# Editing a nanobody against a Lactobacillales relaxase

The most distinctive residue at this site is an aspartate, salt-bridged by arginines from both CDR1 and CDR3 of the starting nanobody. It lies on a mostly helical, acid-rich face of the target, a relaxase/mobilization nuclease domain-containing protein from Lactobacillales (possibly just one domain of it).

Target sequence: PTWKDQIRQAVDHTMQNPLIRDFQAFQADLKQQAVKVWERGKHLTYQLLGTNYKSRGTKLGLDYEKETIFNELASRQTQARINQQPVRTINATIDPAQSNPGRTPKLPGHSDSTASHS

Starting nanobody: QVQLQESGGGLVQAGGSLRLSCAASGSFLRFYRTGWYRQAPGKEREQVAGILTSGTTAYADSVKGRFTISRDNDTVYLQMNSLKPEDTAVYYCAARERPAGSSYSSYDYWGQGTQVTVSS

In silico complex, binder last:
Amino acid sequence: PTWKDQIRQAVDHTMQNPLIRDFQAFQADLKQQAVKVWERGKHLTYQLLGTNYKSRGTKLGLDYEKETIFNELASRQTQARINQQPVRTINATIDPAQSNPGRTPKLPGHSDSTASHS
Amino acid sequence: QVQLQESGGGLVQAGGSLRLSCAASGSFLRFYRTGWYRQAPGKEREQVAGILTSGTTAYADSVKGRFTISRDNDTVYLQMNSLKPEDTAVYYCAARERPAGSSYSSYDYWGQGTQVTVSS
């Protein structure tokens, strides 16, 4: 496999772990696979550690671009907040969270108005 | 063994629409991600759209706003609107299987392709 394929495989492996729910966790798991990733403007850049081989996500493919990764991680974080609401309280019915809406406190950081609602 | 089969290609005038379908033998639930690629004559194959099992989608800039990928249990679709002659290509459905257990390896599966021709 090419060095780009090695990066793709590492990212695919990381993203198959549903506990990877924010960018810090994404970076840490990739580092365990000898891949460094960082933000640069609108892009992510990936590098095989110990080499000069690096690539923007756009050169690796759509699934590796910043927008795709961040949208997926944000979706996972939203689902994790829903699942951390008391399951016993919610699990009395199988409904997709239409009853609203007690809101959890927002995480610190970027303004993530817990979009709460639903 | 998984087999992918595309359908829905054909000839259409510029500005028109087509909807491609990709059926899998077996459940798409085993796939981490699926997507659509295209290859025009003399060009390298490029990914135009992808969808993860979570439903997260991604699109090439050249098709954003015009193409929509979607899926149900057994089929992945590509709705192609506002077609341009530059969209003429063979379109391929592809999927990457979720690794079993602790295995790192995954496999790519590809369909045989369906021709889309957009006339001016």

All structures and outcomes here come from computation, not from experiment. Numbering runs sequentially along each chain, without an antibody numbering scheme.

The aspartate is target D12, and its partners are binder R33 and R96. R33 also reaches target D63, while CDR2 lies against target T68 and E72. Each mutant is made from, and compared with, the best design so far, called the template. Edited positions always belong to the binder.

## 1. R33Y + L52N + Y104L

R33 in CDR1 forms salt bridges with target D12 and D63 and hydrogen-bonds to target Y64. L52 in CDR2 rests against target E72, and Y104 in CDR3 has no stable contact. The result is a large predicted loss, with no reliable placement of the nanobody. Removing a positive charge from between aspartates is a plausible cause, though the other edits may contribute.

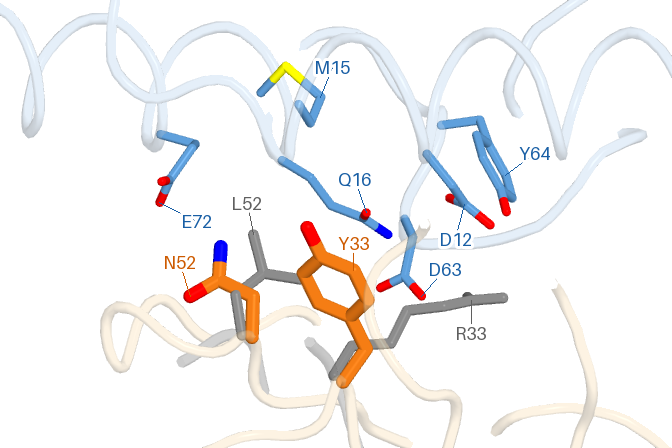
R33Y and L52N overlaid on the template's pose near target D12, D63, Y64 and E72, with old side chains gray, new ones orange and target residues blue. Throughout, dashed lines are the polar contacts of just the one model drawn; a bond that most other predictions lack is treated as absent in the text.

## 2. A58V

A58 in CDR2 sets its methyl group against target T68. The valine mutant ranks lower. Its pose is too uncertain to read contacts from, but a side chain that branches so near the backbone may crowd this spot.

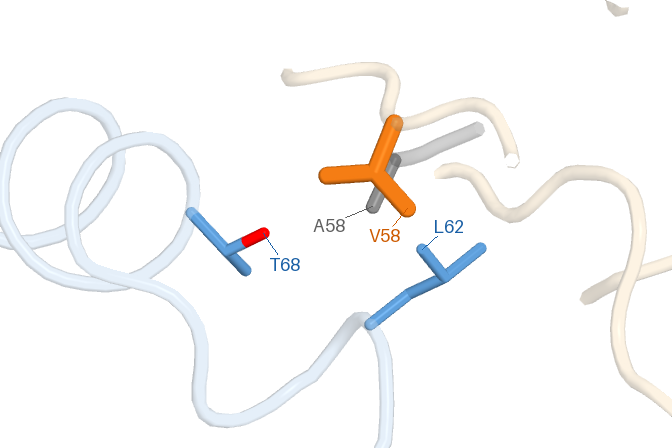
A58V beside target L62 and T68.

## 3. Y32R

The CDR1 ring of Y32 lies against target D12 and Q16. With arginine there, predicted binding is essentially unchanged. R32 finds no lasting partner, the pose shifts, and binder S103 gains a backbone hydrogen bond to target Q9. The ring seems dispensable, perhaps because the new bond compensates. The template stays.

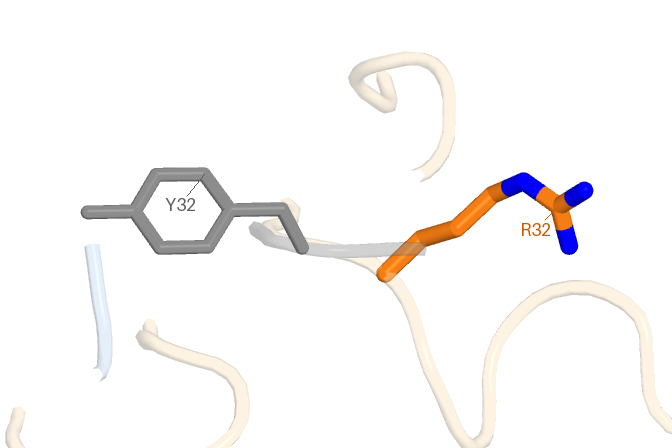
Y32R with the old binder overlaid on the new pose, and no target residue near enough to draw.

## 4. S54H

S54 in CDR2 donates a hydrogen bond to target E72. Histidine scores below the template and leaves the docking uncertain. A short hydroxyl probably meets this carboxylate more easily than a bulky ring does.

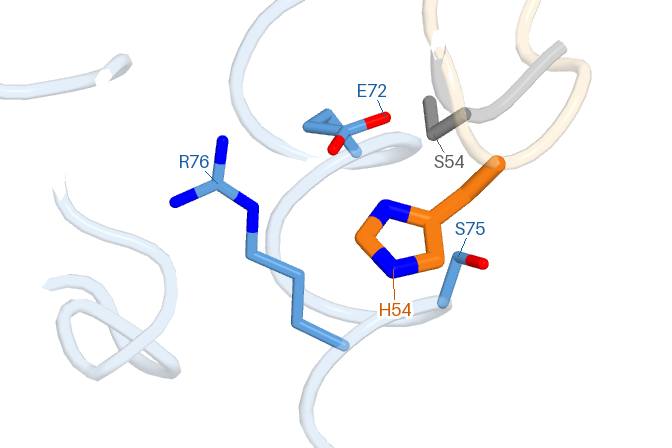
S54H near target E72, S75 and R76.

## 5. P99I

P99 in CDR3 sits against target Q16. The modelled interface improves, and this mutant becomes the template. I99 touches target H13 as well as Q16 and makes a backbone hydrogen bond to Q16. Isoleucine likely helps by covering more of the helix, and replacing proline also frees the backbone and gives it an NH group.

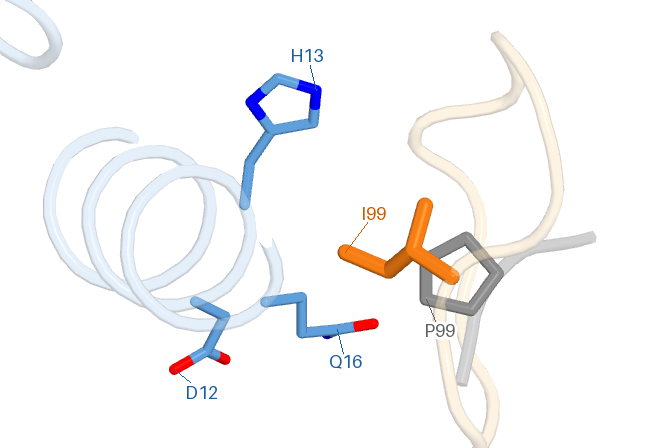
P99I alongside target D12, H13 and Q16.

## 6. A58G

In the current template, A58 nestles against target L62 and T68. Predicted binding is sharply reduced with glycine, which only grazes those residues. Deleting the methyl presumably leaves a gap and loosens the backbone.

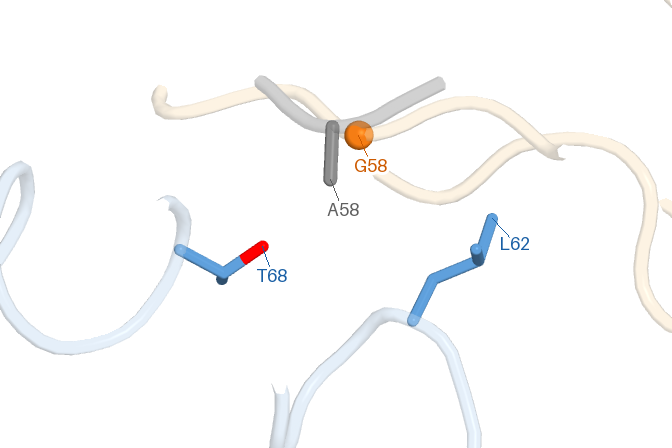
A58G next to target L62 and T68.

## 7. T34I

T34 in CDR1 has no consistent contact with the target. The mutant ranks about level with the template and is not adopted. I34 makes no steady contact either. The pose shifts, and binder Y32 and R33 lose their packing against target Q16 and D63 respectively, apparently at little cost.

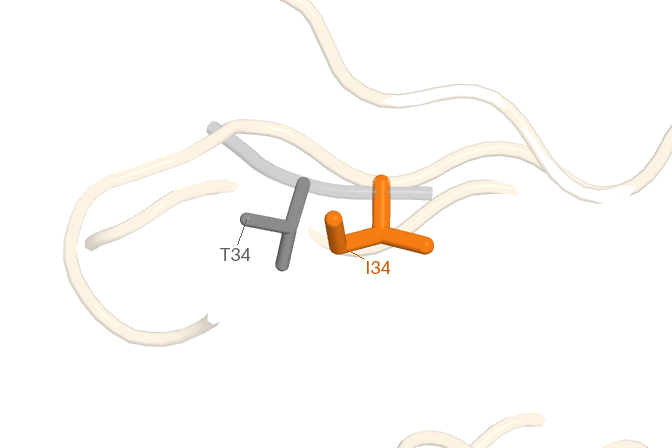
T34I, with no target residue close enough to be drawn.

## 8. R33K

R33 is the CDR1 residue linking target D12, D63 and Y64. Lysine brings neither a clear predicted gain nor a loss, so arginine stays. K33 reproduces the salt bridges and the hydrogen bond, suggesting that a positive charge on a long side chain matters more than the guanidinium group itself.

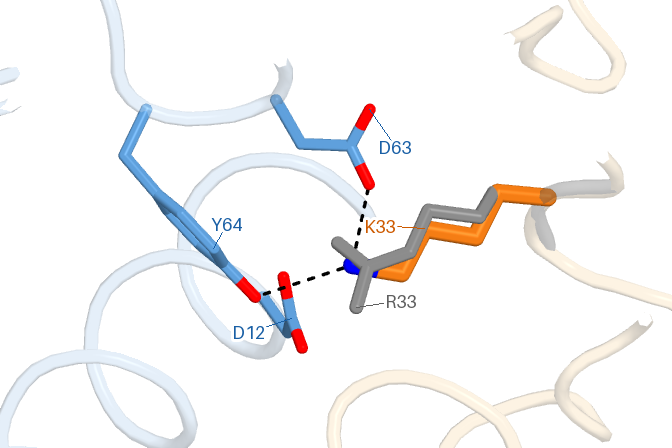
R33K among target D12, D63 and Y64, with the old binder overlaid on the new pose.

## 9. L52F + S54Y + R98Q

In CDR2, L52 leans on target E72 and S54 hydrogen-bonds to it, while R98 in CDR3 just brushes target Q16. The modelled interface deteriorates. In a shifted pose, F52 contacts target T68 and E72, Y54 lies against target Q79, and Q98 skims target Q16 and P18. Losing the serine's bond to E72 would fit the S54H result, although no edit is isolated here.

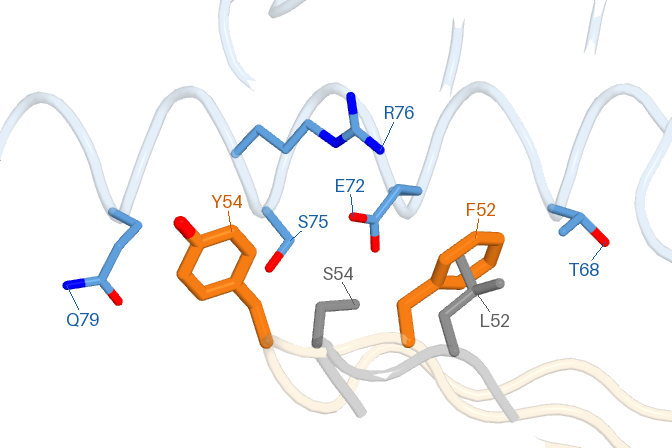
S54Y and L52F near target T68, E72, S75, R76 and Q79.

## 10. T56Y + A58T + I99P

T56 in CDR2 touches target N71 and hydrogen-bonds to target E72. A58 contacts target L62 and T68, and I99 covers target H13 and Q16. This combination ranks far lower, and no dependable pose emerges. Any edit could be responsible: the mutant removes a small hydroxyl, branches position 58 as valine did, and undoes P99I.

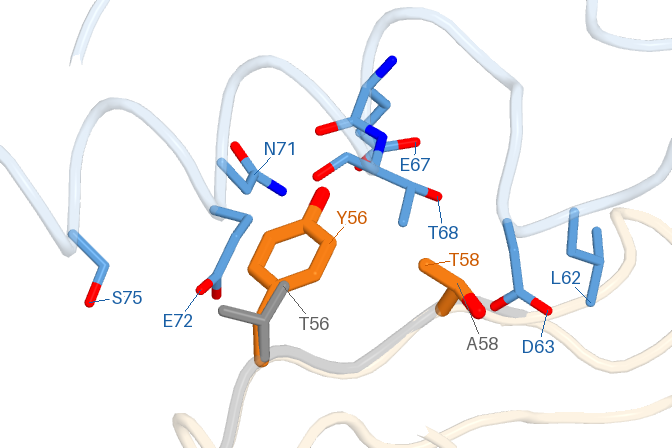
T56Y and A58T overlaid on the template's pose near target L62, T68, N71 and E72.

## 11. A58N + E97Y + S106G

A58 makes nonpolar contact with target L62 and T68. In CDR3, E97 lightly touches target Q16, and S106 has no regular partner. Together the edits give a predicted gain, and all are carried forward.

N58 stays against target L62 while hydrogen-bonding to its backbone and to target D63 and T68. Y97 makes a backbone hydrogen bond to target Q16, and G106 grazes target D12. Binder Q47 and S54 gain hydrogen bonds to target D63 and S75, and binder L52 reaches target T68. Meanwhile, binder R33 loses its bond to target Y64, and binder K64 its salt bridge to target E67. Asparagine, whose amide both donates and accepts hydrogen bonds, looks well matched to this spot, but the credit cannot be divided from this mutant alone.

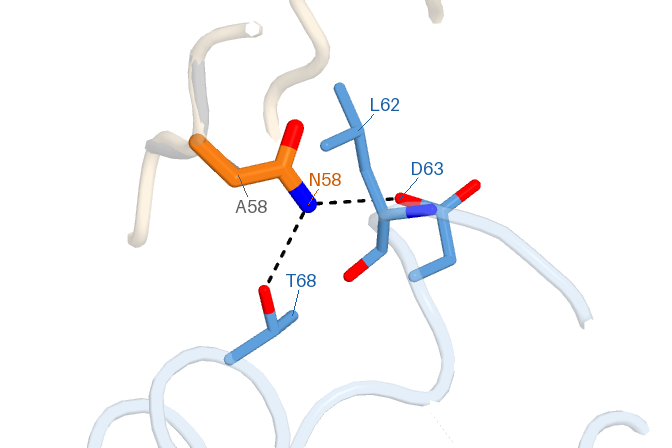
A58N with target L62, D63 and T68, the old binder overlaid on the new pose.

## 12. D108Q

D108 in CDR3 has no persistent target contact. The mutant scores above the template and replaces it. Q108 has no such contact either, yet the nanobody adopts a different pose. Direct contacts do not explain the gain. Removing a negative charge may ease the approach to an acidic surface or change how CDR3 folds.

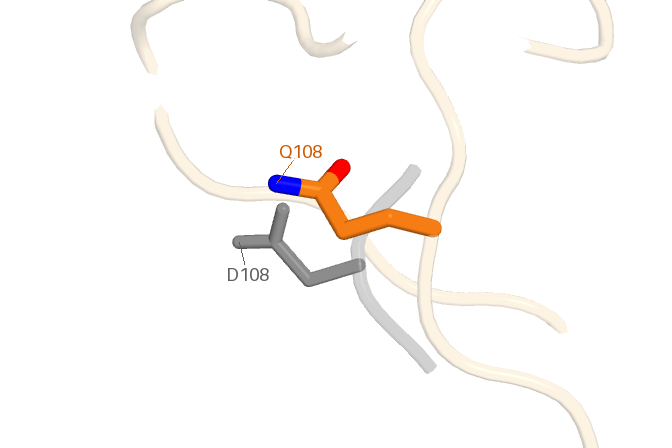
D108Q with the old binder overlaid on the new pose, and no target residue within drawing range.

## 13. R98N + S105E + Y107S

In this template's CDR3, R98 skims target D12 and Q16, S105 hydrogen-bonds to the backbone of target L60, and Y107 hydrogen-bonds to target D63. Predicted binding is reduced. The pose changes, with N98 touching and hydrogen-bonding to target Q16 while E105 and S107 find no steady partners. The lost bonds, along with a more negative loop, probably outweigh the new contact.

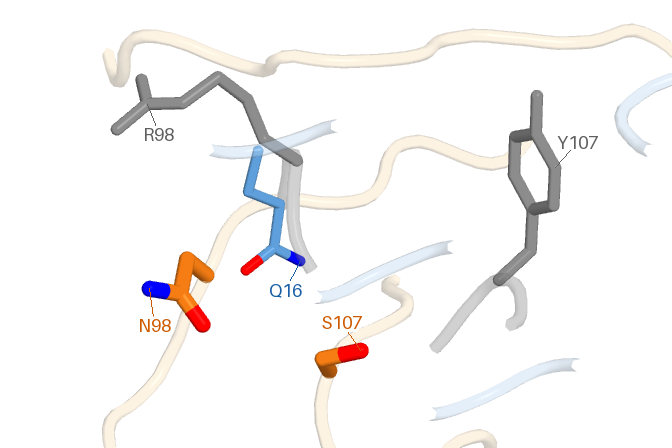
R98N and Y107S with target Q16 drawn, the old binder overlaid on the new pose.

## 14. A100L

A100 in CDR3 lies against target R8 and makes backbone hydrogen bonds to target Q9 and D12. Leucine ranks lower. It touches target Q9, D12 and H13, but the pose shifts and the backbone bonds disappear. So do the contacts of binder R96 with target Y64, I99 with target H13, and S105 with target L60. The larger side chain seems to lever the loop out of position.

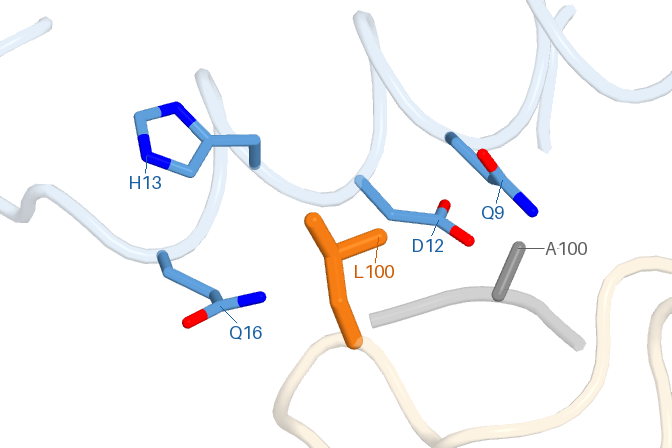
A100L by target Q9, D12, H13 and Q16, with the old binder overlaid on the new pose.

## 15. N58T

N58 fits against target L62 and T68, hydrogen-bonding to the L62 backbone and to target D63 and T68. Threonine causes a large predicted loss, and the complex can no longer be modelled with confidence. This single edit supports a real role for the asparagine. Threonine is shorter and branched like valine, so it probably cannot reproduce the amide's bonds.

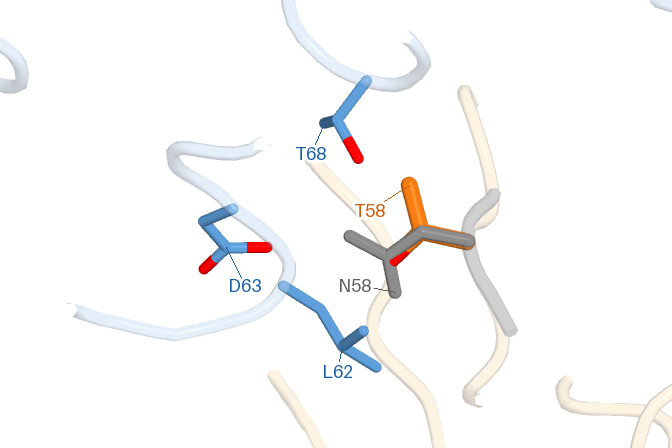
N58T facing target L62, D63 and T68.

## 16. G106S

G106 in CDR3 makes only glancing contact with target R8. Restoring the original serine scores far below the template. S106 has no stable partner, and the pose is different. So faint a contact hardly explains the drop. More likely, this arrangement of CDR3 needs glycine's flexibility or small size.

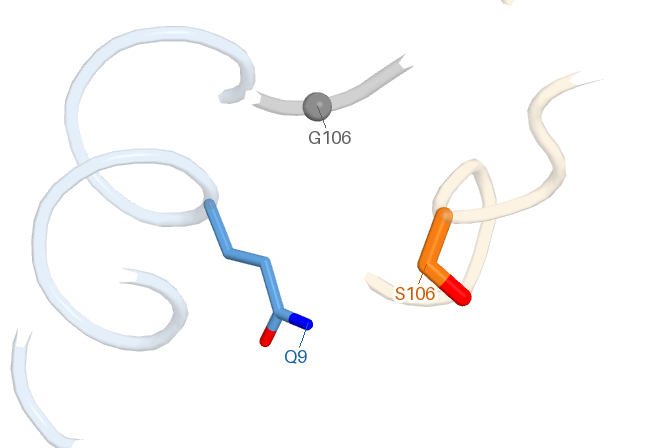
G106S near target Q9, with the old binder overlaid on the new pose.

## 17. A100F

A100 holds CDR3 close to target R8, Q9 and D12. With phenylalanine, the modelled interface deteriorates. F100 settles on no target residue, the pose shifts, and binder R96 and S105 lose their hydrogen bonds to target Y64 and L60. As with leucine, bulk appears to disturb the loop's seating.

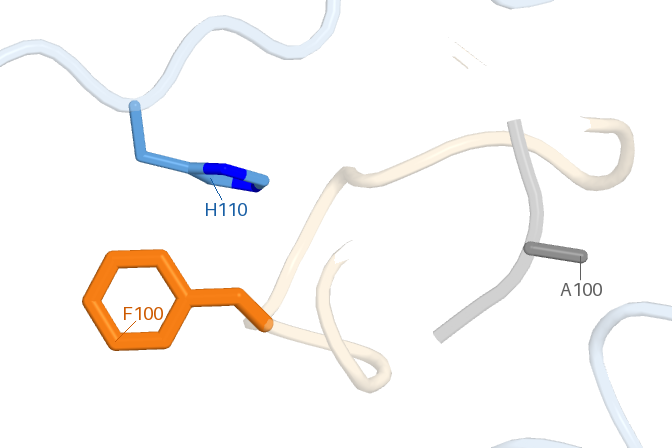
A100F with target H110 drawn, the old binder overlaid on the new pose.

## 18. N58A + R98Y + S105G

N58 bonds to target L62, D63 and T68, R98 brushes target D12 and Q16, and S105 bonds to the backbone of target L60. Predicted binding is greatly reduced, and no trustworthy pose remains. Losing the amide at 58 is a likely contributor, given N58T, but the CDR3 edits may share the blame.

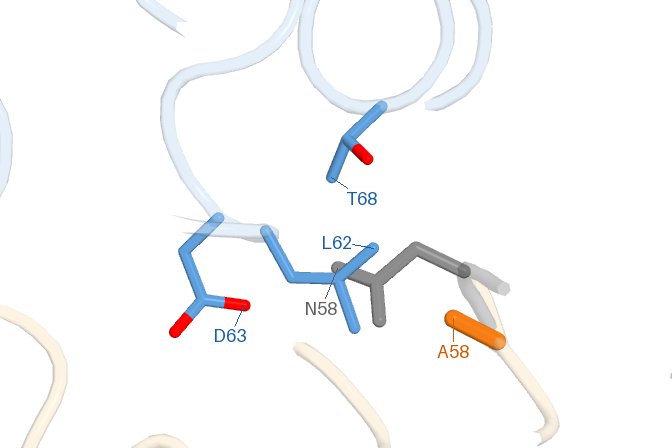
N58A opposite target L62, D63 and T68.

## What this target wants from a binder

The best design is mutant 12, which carries A58N + E97Y + P99I + S106G + D108Q. It ranks far above the start, and its predicted interface is confident.

Final nanobody: QVQLQESGGGLVQAGGSLRLSCAASGSFLRFYRTGWYRQAPGKEREQVAGILTSGTTNYADSVKGRFTISRDNDTVYLQMNSLKPEDTAVYYCAARYRIAGSSYSGYQYWGQGTQVTVSS

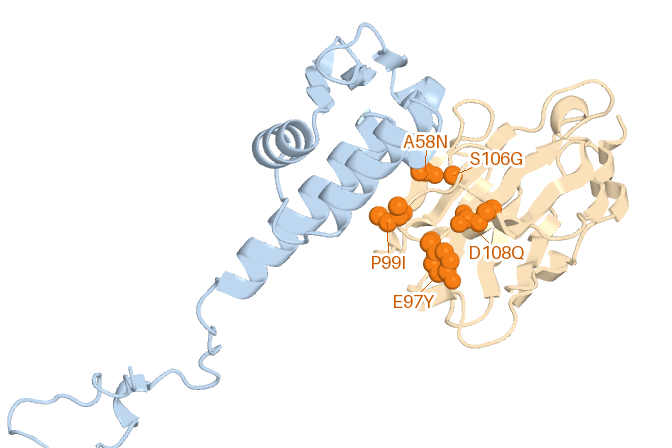
The whole final complex, with the target pale blue, the binder pale orange and side chains that differ from the start as orange spheres.

The predictions favor positive charge facing target D12 and D63. Binder R33 and R96 each bridge both aspartates in the final model, and lysine serves about equally well at 33. In the framework, binder K64 pairs with target E67 and binder Q47 touches target L62, though neither was varied.

In CDR2, they favor asparagine at 58, which combines packing and hydrogen bonding around target L62, D63 and T68. Small hydroxyls at 54 and 56 suit target E72, with L52 alongside.

In CDR3, they favor isoleucine over proline at 99, lying along target Q9, D12, H13 and Q16, and a small alanine at 100 that lets the backbone approach the helix. S105 and Y107 supply hydrogen bonds to target L60 and D63, though neither was edited alone. Glycine at 106 and glutamine at 108 seem to help indirectly, while the contribution of Y97 remains unseparated.

The predictions argue against valine, threonine or glycine at 58, rings at 54, bulk at 100, serine at 106 in the final loop, and probably an uncharged residue at 33. New contacts alone are a poor guide, since several mutants gain some, lose established hydrogen bonds and rank lower.